The target was transcription initiation factor IIE, alpha subunit (TFIIE1), from Nitrososphaerota, possibly just one domain of it.

Target sequence: MIDKYEDPFVKISYMIGGDEYLKVARSLLKSQDGTDEEIASSTGLRINMVRKVLYDLFGKALITGVRVKDERKGWFVYRWRSRRDEVENFIENQKKRLVKDFNRD

Starting minibinder sequence: SEEERKARQEEMIALKEDKADELEKRKNPRFRRLGRFMKRKIEELKKDPSDPYKHVVLLEALDDAVEAAEKAEQ

This is the structural model for those sequences.
Amino acid sequence: MIDKYEDPFVKISYMIGGDEYLKVARSLLKSQDGTDEEIASSTGLRINMVRKVLYDLFGKALITGVRVKDERKGWFVYRWRSRRDEVENFIENQKKRLVKDFNRD
Amino acid sequence: SEEERKARQEEMIALKEDKADELEKRKNPRFRRLGRFMKRKIEELKKDPSDPYKHVVLLEALDDAVEAAEKAEQ
């Protein structure tokens, strides 16, 4: 069951795909960014499930990713980040529209 | 799956339907009007259930409206 006071980013993710999406979304909010491996470790989800969730959220523009050089491994990895602030701004703007609609009625 | 998505949507909507029912029983007509407005918007949402943004936006906006109305009554 999702908490009423949960971040809207997490709520949207849950509405898309359920508990796995909820867990990945919460993990993304706990840190500035994360790799698929870090998120899998944090959530306890299998890496293939984490990747499926991340690519789906990326395709829906809910998260972004950047390629960064992994200092320990010397190759590039994706670090994923929520677009939480953009989601929040969108929701606040839509709330203003609903207030106008309510007052007109 | 689509069925699972619909079930999640219905679960979150049910809490707001319960709240709208409670508001329609209040003495203050502003709350009764808000309850009717909530029910209308929820029915609109049910007609086009595919967009998770619409669900979250509506439910968050309804929560804010209820909170603002209750605060103004103080």
């Amino acid at each position: 069951m999702i908490d009423k006071y949960e971040d809207p980013f997490v709520k949207i993710s849950y509405m898309i795909g359920g508990d796995e999406y909820l867990k990945v979304a919460r993990s993304l909010l706990k840190s500035q960014d994360g790799t698929d491996e870090e998120i899998a470790s944090s959530t306890g989800l299998r890496i293939n499930m984490v990747r499926k969730v991340l690519y789906d959220l990326f395709g829906k523009a809910l998260i972004t990713g950047v390629r960064v050089k992994d200092e320990r491994k010397g190759w590039f990895v994706y670090r994923w980040r929520s677009r939480r602030d953009e989601v929040e701004n969108f929701i606040e703007n839509q709330k203003k529209r609903l207030v106008k609609d309510f007052n007109r009625d | 799956s689509e069925e699972e998505r619909k079930a999640r949507q219905e679960e979150m909507i049910a809490l707001k339907e319960d709240k709208a029912d409670e508001l329609e029983k209040r003495k203050n007509p502003r709350f009764r009007r808000l309850g009717r407005f909530m029910k209308r918007k929820i029915e609109e949402l049910k007609k086009d259930p595919s967009d998770p943004y619409k669900h979250v936006v509506l439910l968050e906006a309804l929560d804010d409206a209820v909170e603002a109305a209750e605060k103004a009554e103080q």

Nothing was tested at the bench: all structures and changes in binding described here were computed predictions.

## Design 1: A61K

The A61K swap came out behind in the prediction. In the starting binder, Ala61 on helix 3 rested against the target's Lys95 and Leu98, but with lysine there the complex could not be placed reliably. A long, positive side chain may have been hard to fit beside Lys95. The starting binder remained the template, the best design so far and the basis for the next swap.

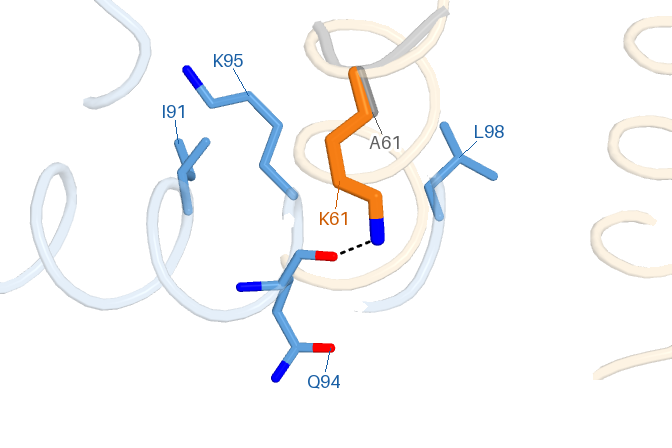
A61K near the target's Ile91, Gln94, Lys95 and Leu98, with the old side chain gray, the new one orange and target residues blue. In every panel, a dashed line is a polar contact in that particular model; some don't hold up in repeat predictions, and the text doesn't count them.

## Design 2: R33D

Computed binding went up with R33D. Arg33, on binder helix 2, had lain against the target's Phe102 and hydrogen-bonded to the backbone of Phe102 and Asp105, whereas aspartate made no lasting contact. Elsewhere, the binder's Glu11 gained a hydrogen bond to the target's Tyr14, and its Lys41 traded a salt bridge with the target's Asp101 for packing on Phe102. These mixed changes did not clearly explain the gain. R33D entered the template.

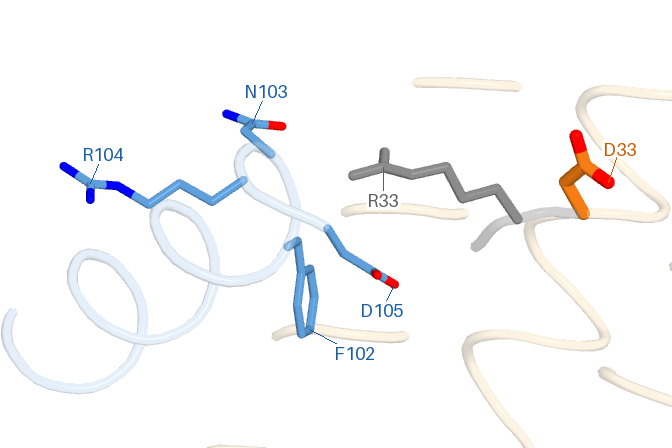
R33D beside the target's Phe102, Asn103, Arg104 and Asp105.

## Design 3: F37Y

F37Y was expected to hurt binding. Phe37, on binder helix 2, had packed against the target's Phe102 and Asp105. Tyrosine kept the Phe102 contact and hydrogen-bonded to the backbone of the target's Leu98, but the binder's Lys41 and Ala61 both lost touch with Phe102. Accommodating the hydroxyl may have cost more in surrounding packing than its bond repaid. Phe37 stayed.

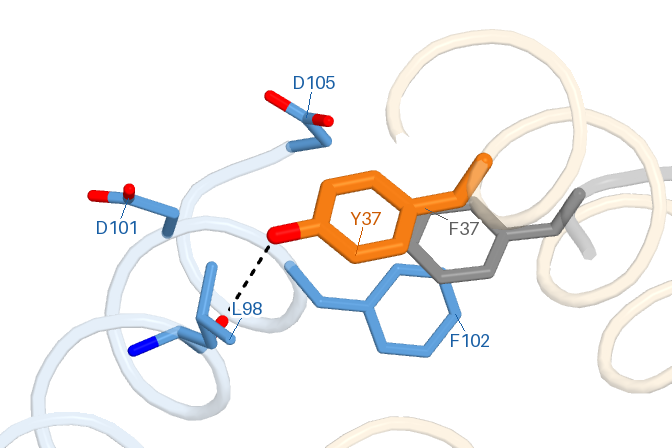
F37Y with the target's Leu98, Asp101, Phe102 and Asp105.

## Design 4: R8K

With R8K, the design was inferior by the score. Arg8, on binder helix 1, had hydrogen-bonded to the backbone of the target's Tyr14, Met15 and Ile16 while packing on Tyr14, Gly17 and Gly18. Lysine kept only the packing on Tyr14. Arginine's broad guanidinium group can reach several backbone carbonyls at once, so positive charge alone was probably not enough. The swap was dropped.

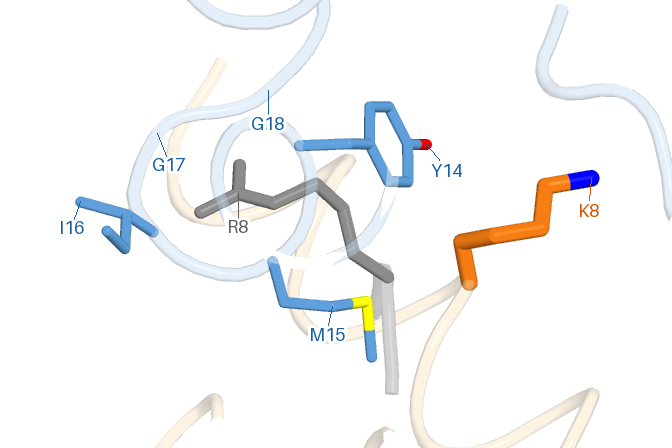
R8K alongside the target's stretch from Tyr14 to Gly18.

## Design 5: K41S

Computed binding fell sharply with K41S. Lys41, on binder helix 2, had leaned on the target's Phe102, and the serine variant gave no trustworthy arrangement of the complex. Serine lacks lysine's long hydrocarbon stem and favors helices less, and either could have mattered. The template kept Lys41.

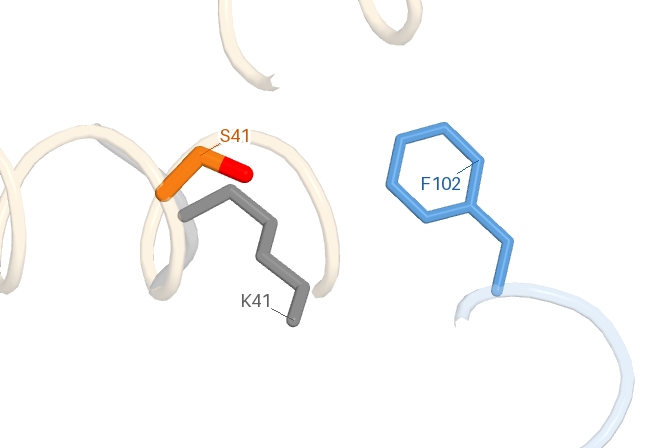
K41S near the target's Phe102, with the variant laid onto the earlier design's pose.

## Design 6: M12F

M12F came out far ahead in the prediction. Met12, on binder helix 1, had touched only the target's Met15, while phenylalanine spread across the target's Ile2, Lys11, Tyr14 and Met15. The broad ring probably covered this largely nonpolar patch better than a slender methionine could. Contacts shifted on helix 2 as well, where the binder's Arg30 and Leu34 met the target's Phe102 and its Phe37 reached the target's Leu98. M12F joined R33D in the template.

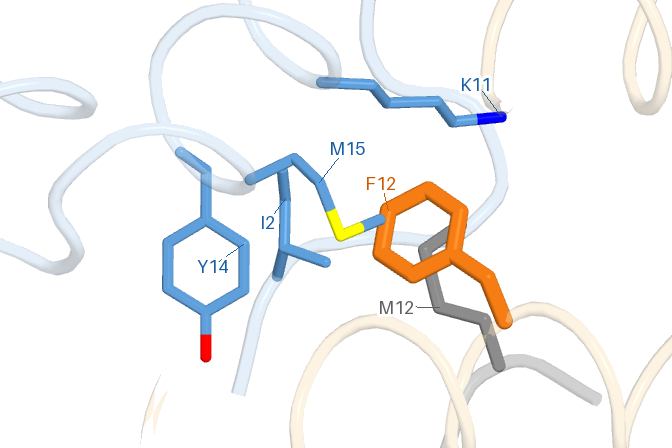
M12F among the target's Ile2, Lys11, Tyr14 and Met15.

## Design 7: R8H

The R8H swap was expected to hurt binding badly. Histidine packed on the target's Tyr14 and hydrogen-bonded to it, but gave up arginine's bonds along the backbone from Tyr14 to Ile16 and its contact with Gly17 and Gly18. Binder helix 3 also lost packing on the target's Val87, Ile91 and Leu98. Like lysine, histidine seemed unable to match arginine's combination of reach and hydrogen-bond donors, and Arg8 was retained.

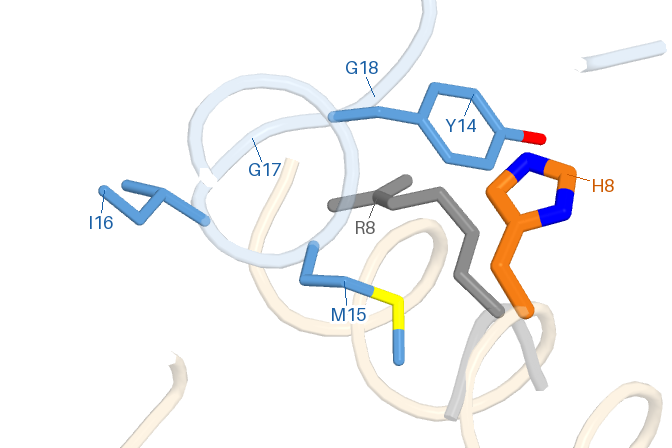
R8H facing the target's Tyr14, Met15, Ile16, Gly17 and Gly18.

## Design 8: F37W

F37W lowered computed binding. The binder's Phe37 now sat against the target's Leu98, Asp101 and Phe102. Tryptophan stayed on Phe102 and hydrogen-bonded to Asp101, but let go of Leu98. As with tyrosine, a larger ring gained a hydrogen bond without any predicted benefit, suggesting that plain phenylalanine fitted this site best of the rings tried. The template was unchanged.

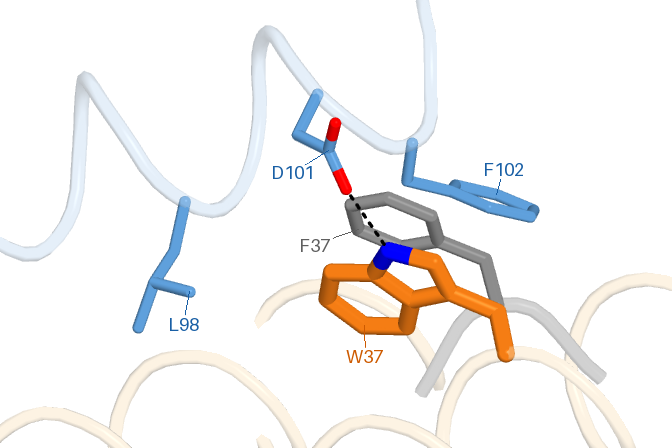
F37W next to the target's Leu98, Asp101 and Phe102.

## Design 9: D64Y

D64Y finished behind the template in the prediction. Asp64, on binder helix 3, had packed against the target's Lys95. Tyrosine kept that contact, reached the target's Ile91 and hydrogen-bonded to its Glu88, though other helix 3 residues lost packing on the target's Val87, Ile91 and Leu98. Removing a negative charge beside Lys95 may have outweighed the new contacts. The swap was not kept.

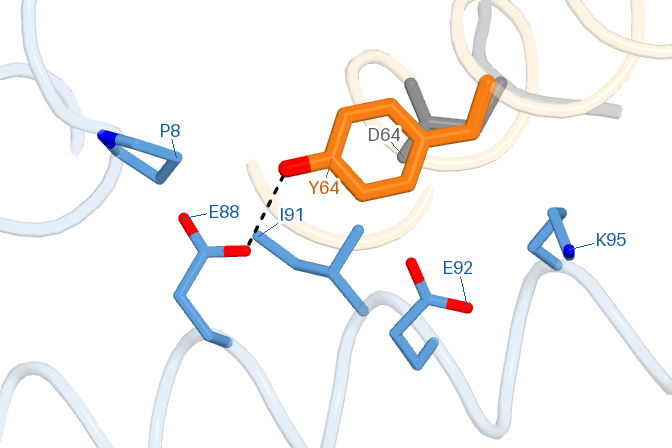
D64Y with the target's Pro8, Glu88, Ile91, Glu92 and Lys95.

## Design 10: A65E

A65E left computed binding about the same. Ala65, on binder helix 3, had touched the target's Leu98, and glutamate lay against the target's Lys95 and Val99 instead. The neighboring Asp64 formed a salt bridge with Lys95 but also came close to the target's like-charged Glu92. Gains and losses may have canceled, and the template kept alanine.

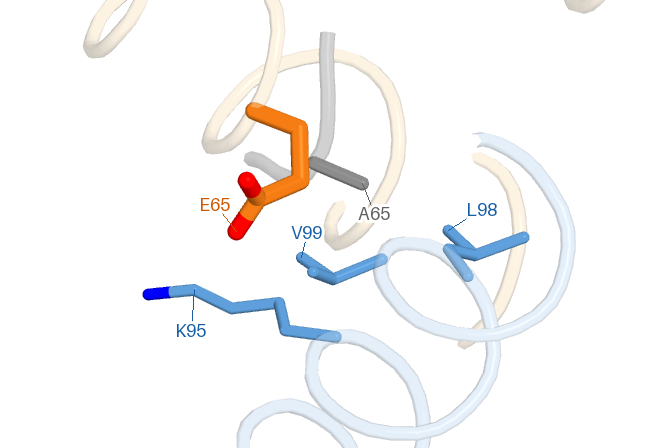
A65E near the target's Lys95, Leu98 and Val99.

## Design 11: R30H

By the score, R30H was roughly level with the template. Arginine and histidine at this position on binder helix 2 both packed on the target's Phe102. Each has a flat group that can lie against an aromatic ring, which may be why they were interchangeable here. Arg30 was left in place.

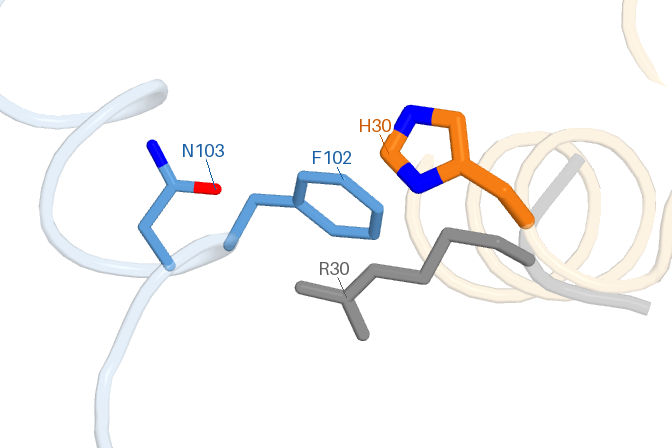
R30H beside the target's Phe102 and Asn103.

## Design 12: E60P

E60P came out far behind in the prediction. Glu60, on binder helix 3, had formed a salt bridge with the target's Lys11 and packed on its Pro8, Lys11 and Ile91. With proline, no dependable complex emerged. Proline has neither glutamate's charge nor its reach, and it may also have bent a helix that carried much of the interface. The swap was discarded.

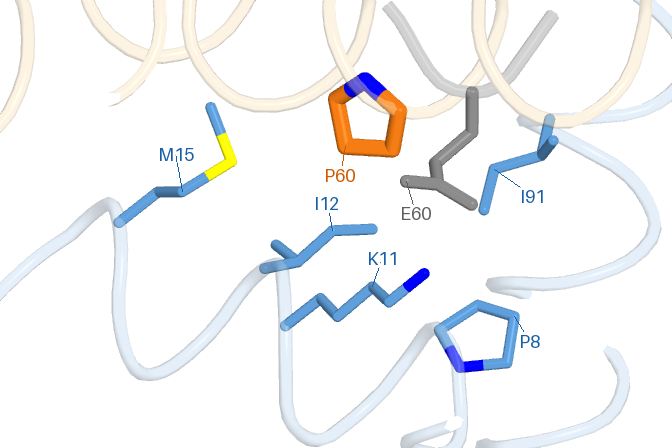
E60P among the target's Pro8, Lys11, Ile12, Met15 and Ile91.

## Design 13: V56Y

V56Y was greatly inferior by the score. Val56, on binder helix 3, had nestled among the target's Lys11, Ile12 and Met15, but tyrosine touched only Met15. The binder's Phe12, Pro52 and Glu60 also lost packing, on the target's Ile2, Met15 and Lys11 respectively. The ring was probably too large for the space and disturbed its neighbors. Val56 remained.

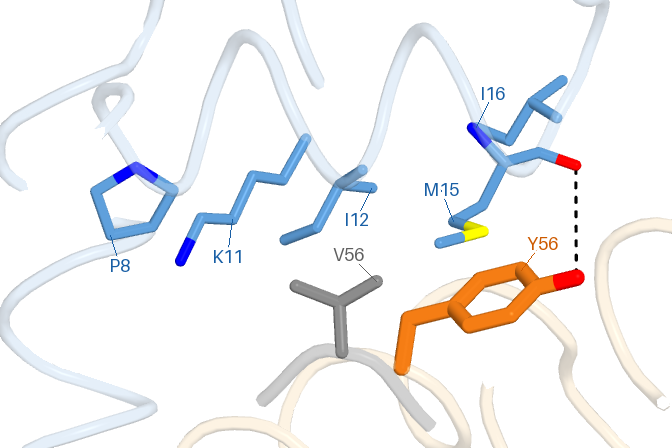
V56Y with the target's Pro8, Lys11, Ile12, Met15 and Ile16.

## Design 14: E11P

The E11P swap was expected to help binding. Neither Glu11 in this template nor the proline replacing it on binder helix 1 held a consistent contact with the target. The binder's Leu15 picked up the target's Lys4 and its Val56 reached the target's Pro8, while some other helix 3 packing was lost. Proline usually disrupts helices and might have repositioned this one slightly, but the contacts left the gain unexplained. E11P was carried forward with R33D and M12F.

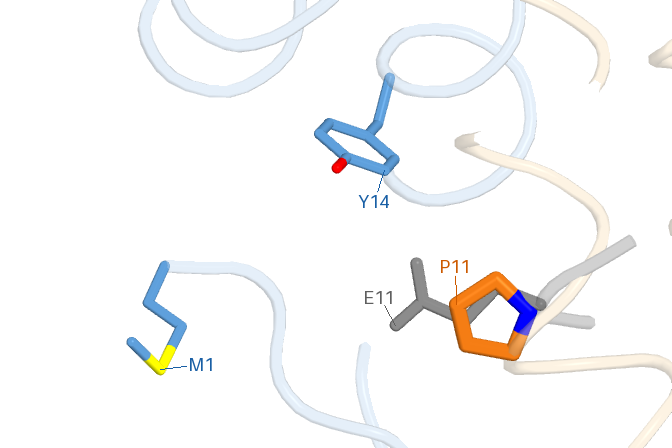
E11P near the target's Met1 and Tyr14.

## Design 15: M38F

M38F made little difference to computed binding. Position 38, on binder helix 2, had no stable contact with the target as either methionine or phenylalanine. Some packing came and went elsewhere, but the extra ring had no target surface to cover, which fitted the neutral result. The template kept Met38.

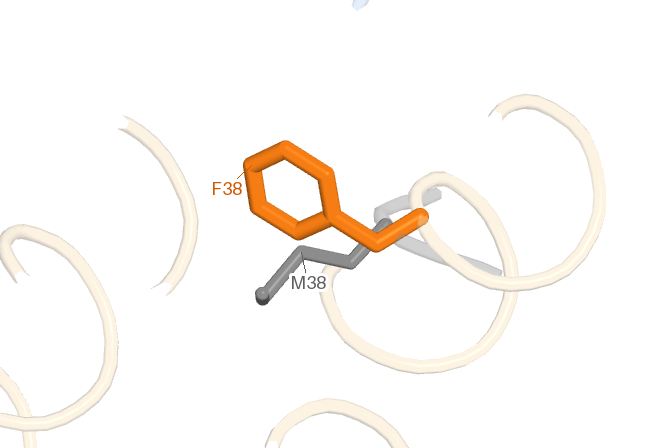
M38F, with no target residue close enough to be drawn.

## Design 16: D64Y

On the template that now included Pro11, D64Y again sent computed binding down. Aspartate and tyrosine both packed on the target's Lys95, and this time the ring added no contacts of its own. The repeated result was consistent with a preference for a small acidic side chain over a bulky neutral one beside that lysine. Asp64 stayed.

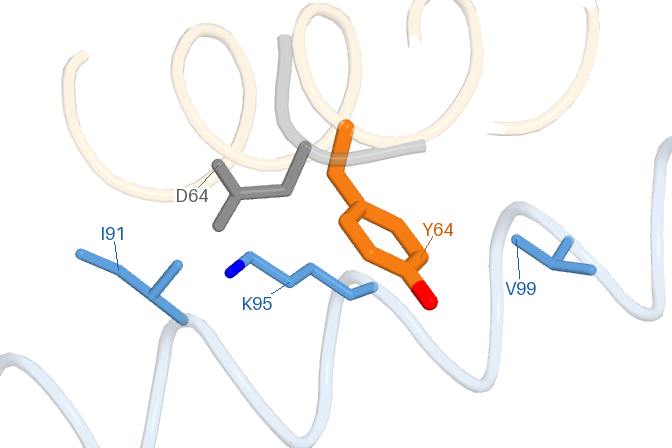
D64Y beside the target's Ile91, Lys95 and Val99.

## Design 17: E60D

Computed binding dropped steeply with E60D. Aspartate preserved the salt bridge to the target's Lys11 but, being one methylene shorter than glutamate, lost the packing on the target's Pro8 and Ile91. The binder's Phe12 and Leu15 also slipped off the target's Lys11 and Lys4, respectively. Taken with the proline result, this suggested that charge alone was insufficient and that glutamate's length mattered. Glu60 was kept.

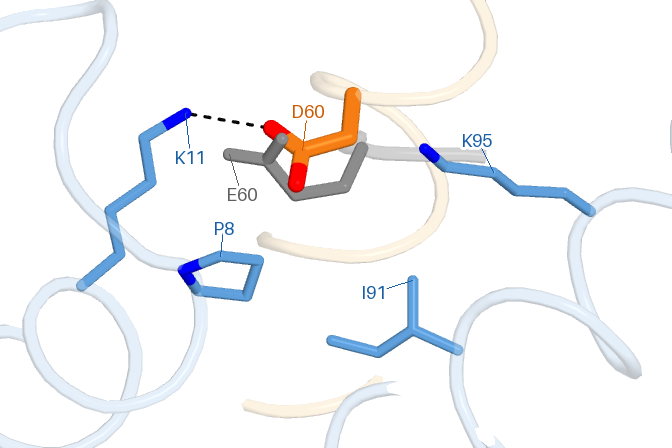
E60D with the target's Pro8, Lys11, Ile91 and Lys95.

## The resulting binder and what the target favored

The best design overall was design 14, carrying E11P, M12F and R33D. It came out far ahead of the starting binder in the prediction, and its interface was modelled with confidence.

Final sequence: SEEERKARQEPFIALKEDKADELEKRKNPRFRDLGRFMKRKIEELKKDPSDPYKHVVLLEALDDAVEAAEKAEQ

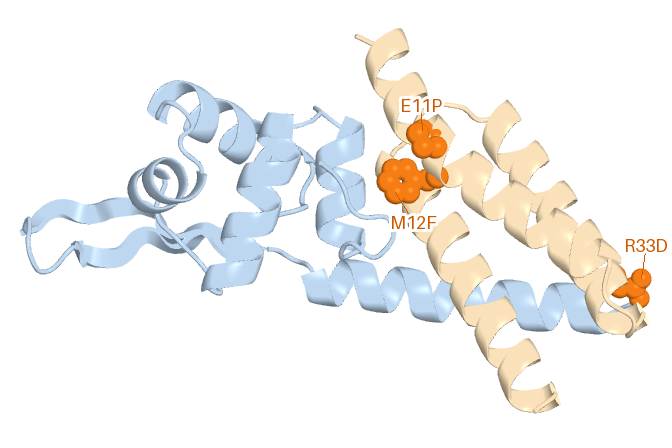
The whole final complex, with the target pale blue, the binder pale orange and the side chains that differ from the start as orange spheres.

On binder helix 1, the predictions favored arginine at position 8, bonding to the target's backbone from Tyr14 to Ile16, and phenylalanine at 12, covering the target's Ile2, Lys11, Tyr14 and Met15. On helix 2, they favored phenylalanine at 37 and lysine over serine at 41, facing the target surface around Leu98 and Phe102. Pro11 and Asp33 were also preferred, though for no clear reason.

Helix 3 bridged the target's helical surfaces. There the predictions favored compact valine at 56, full-length glutamate at 60 against the target's Lys11, and alanine at 61 and aspartate at 64 beside the target's Lys95. The binder's Tyr53, Val57 and Leu58 added packing along the target's helix from Val87 to Leu98, but were never varied. Positions 30, 38 and 65 tolerated the swaps tried.

The predictions argued against extra bulk at binder positions 37, 56, 61 and 64, and against shortening or replacing Arg8, Lys41 and Glu60, even where the charge was preserved at 8 and 60. They favored side chains that fitted the available surface, and a new hydrogen bond did not make up for lost packing.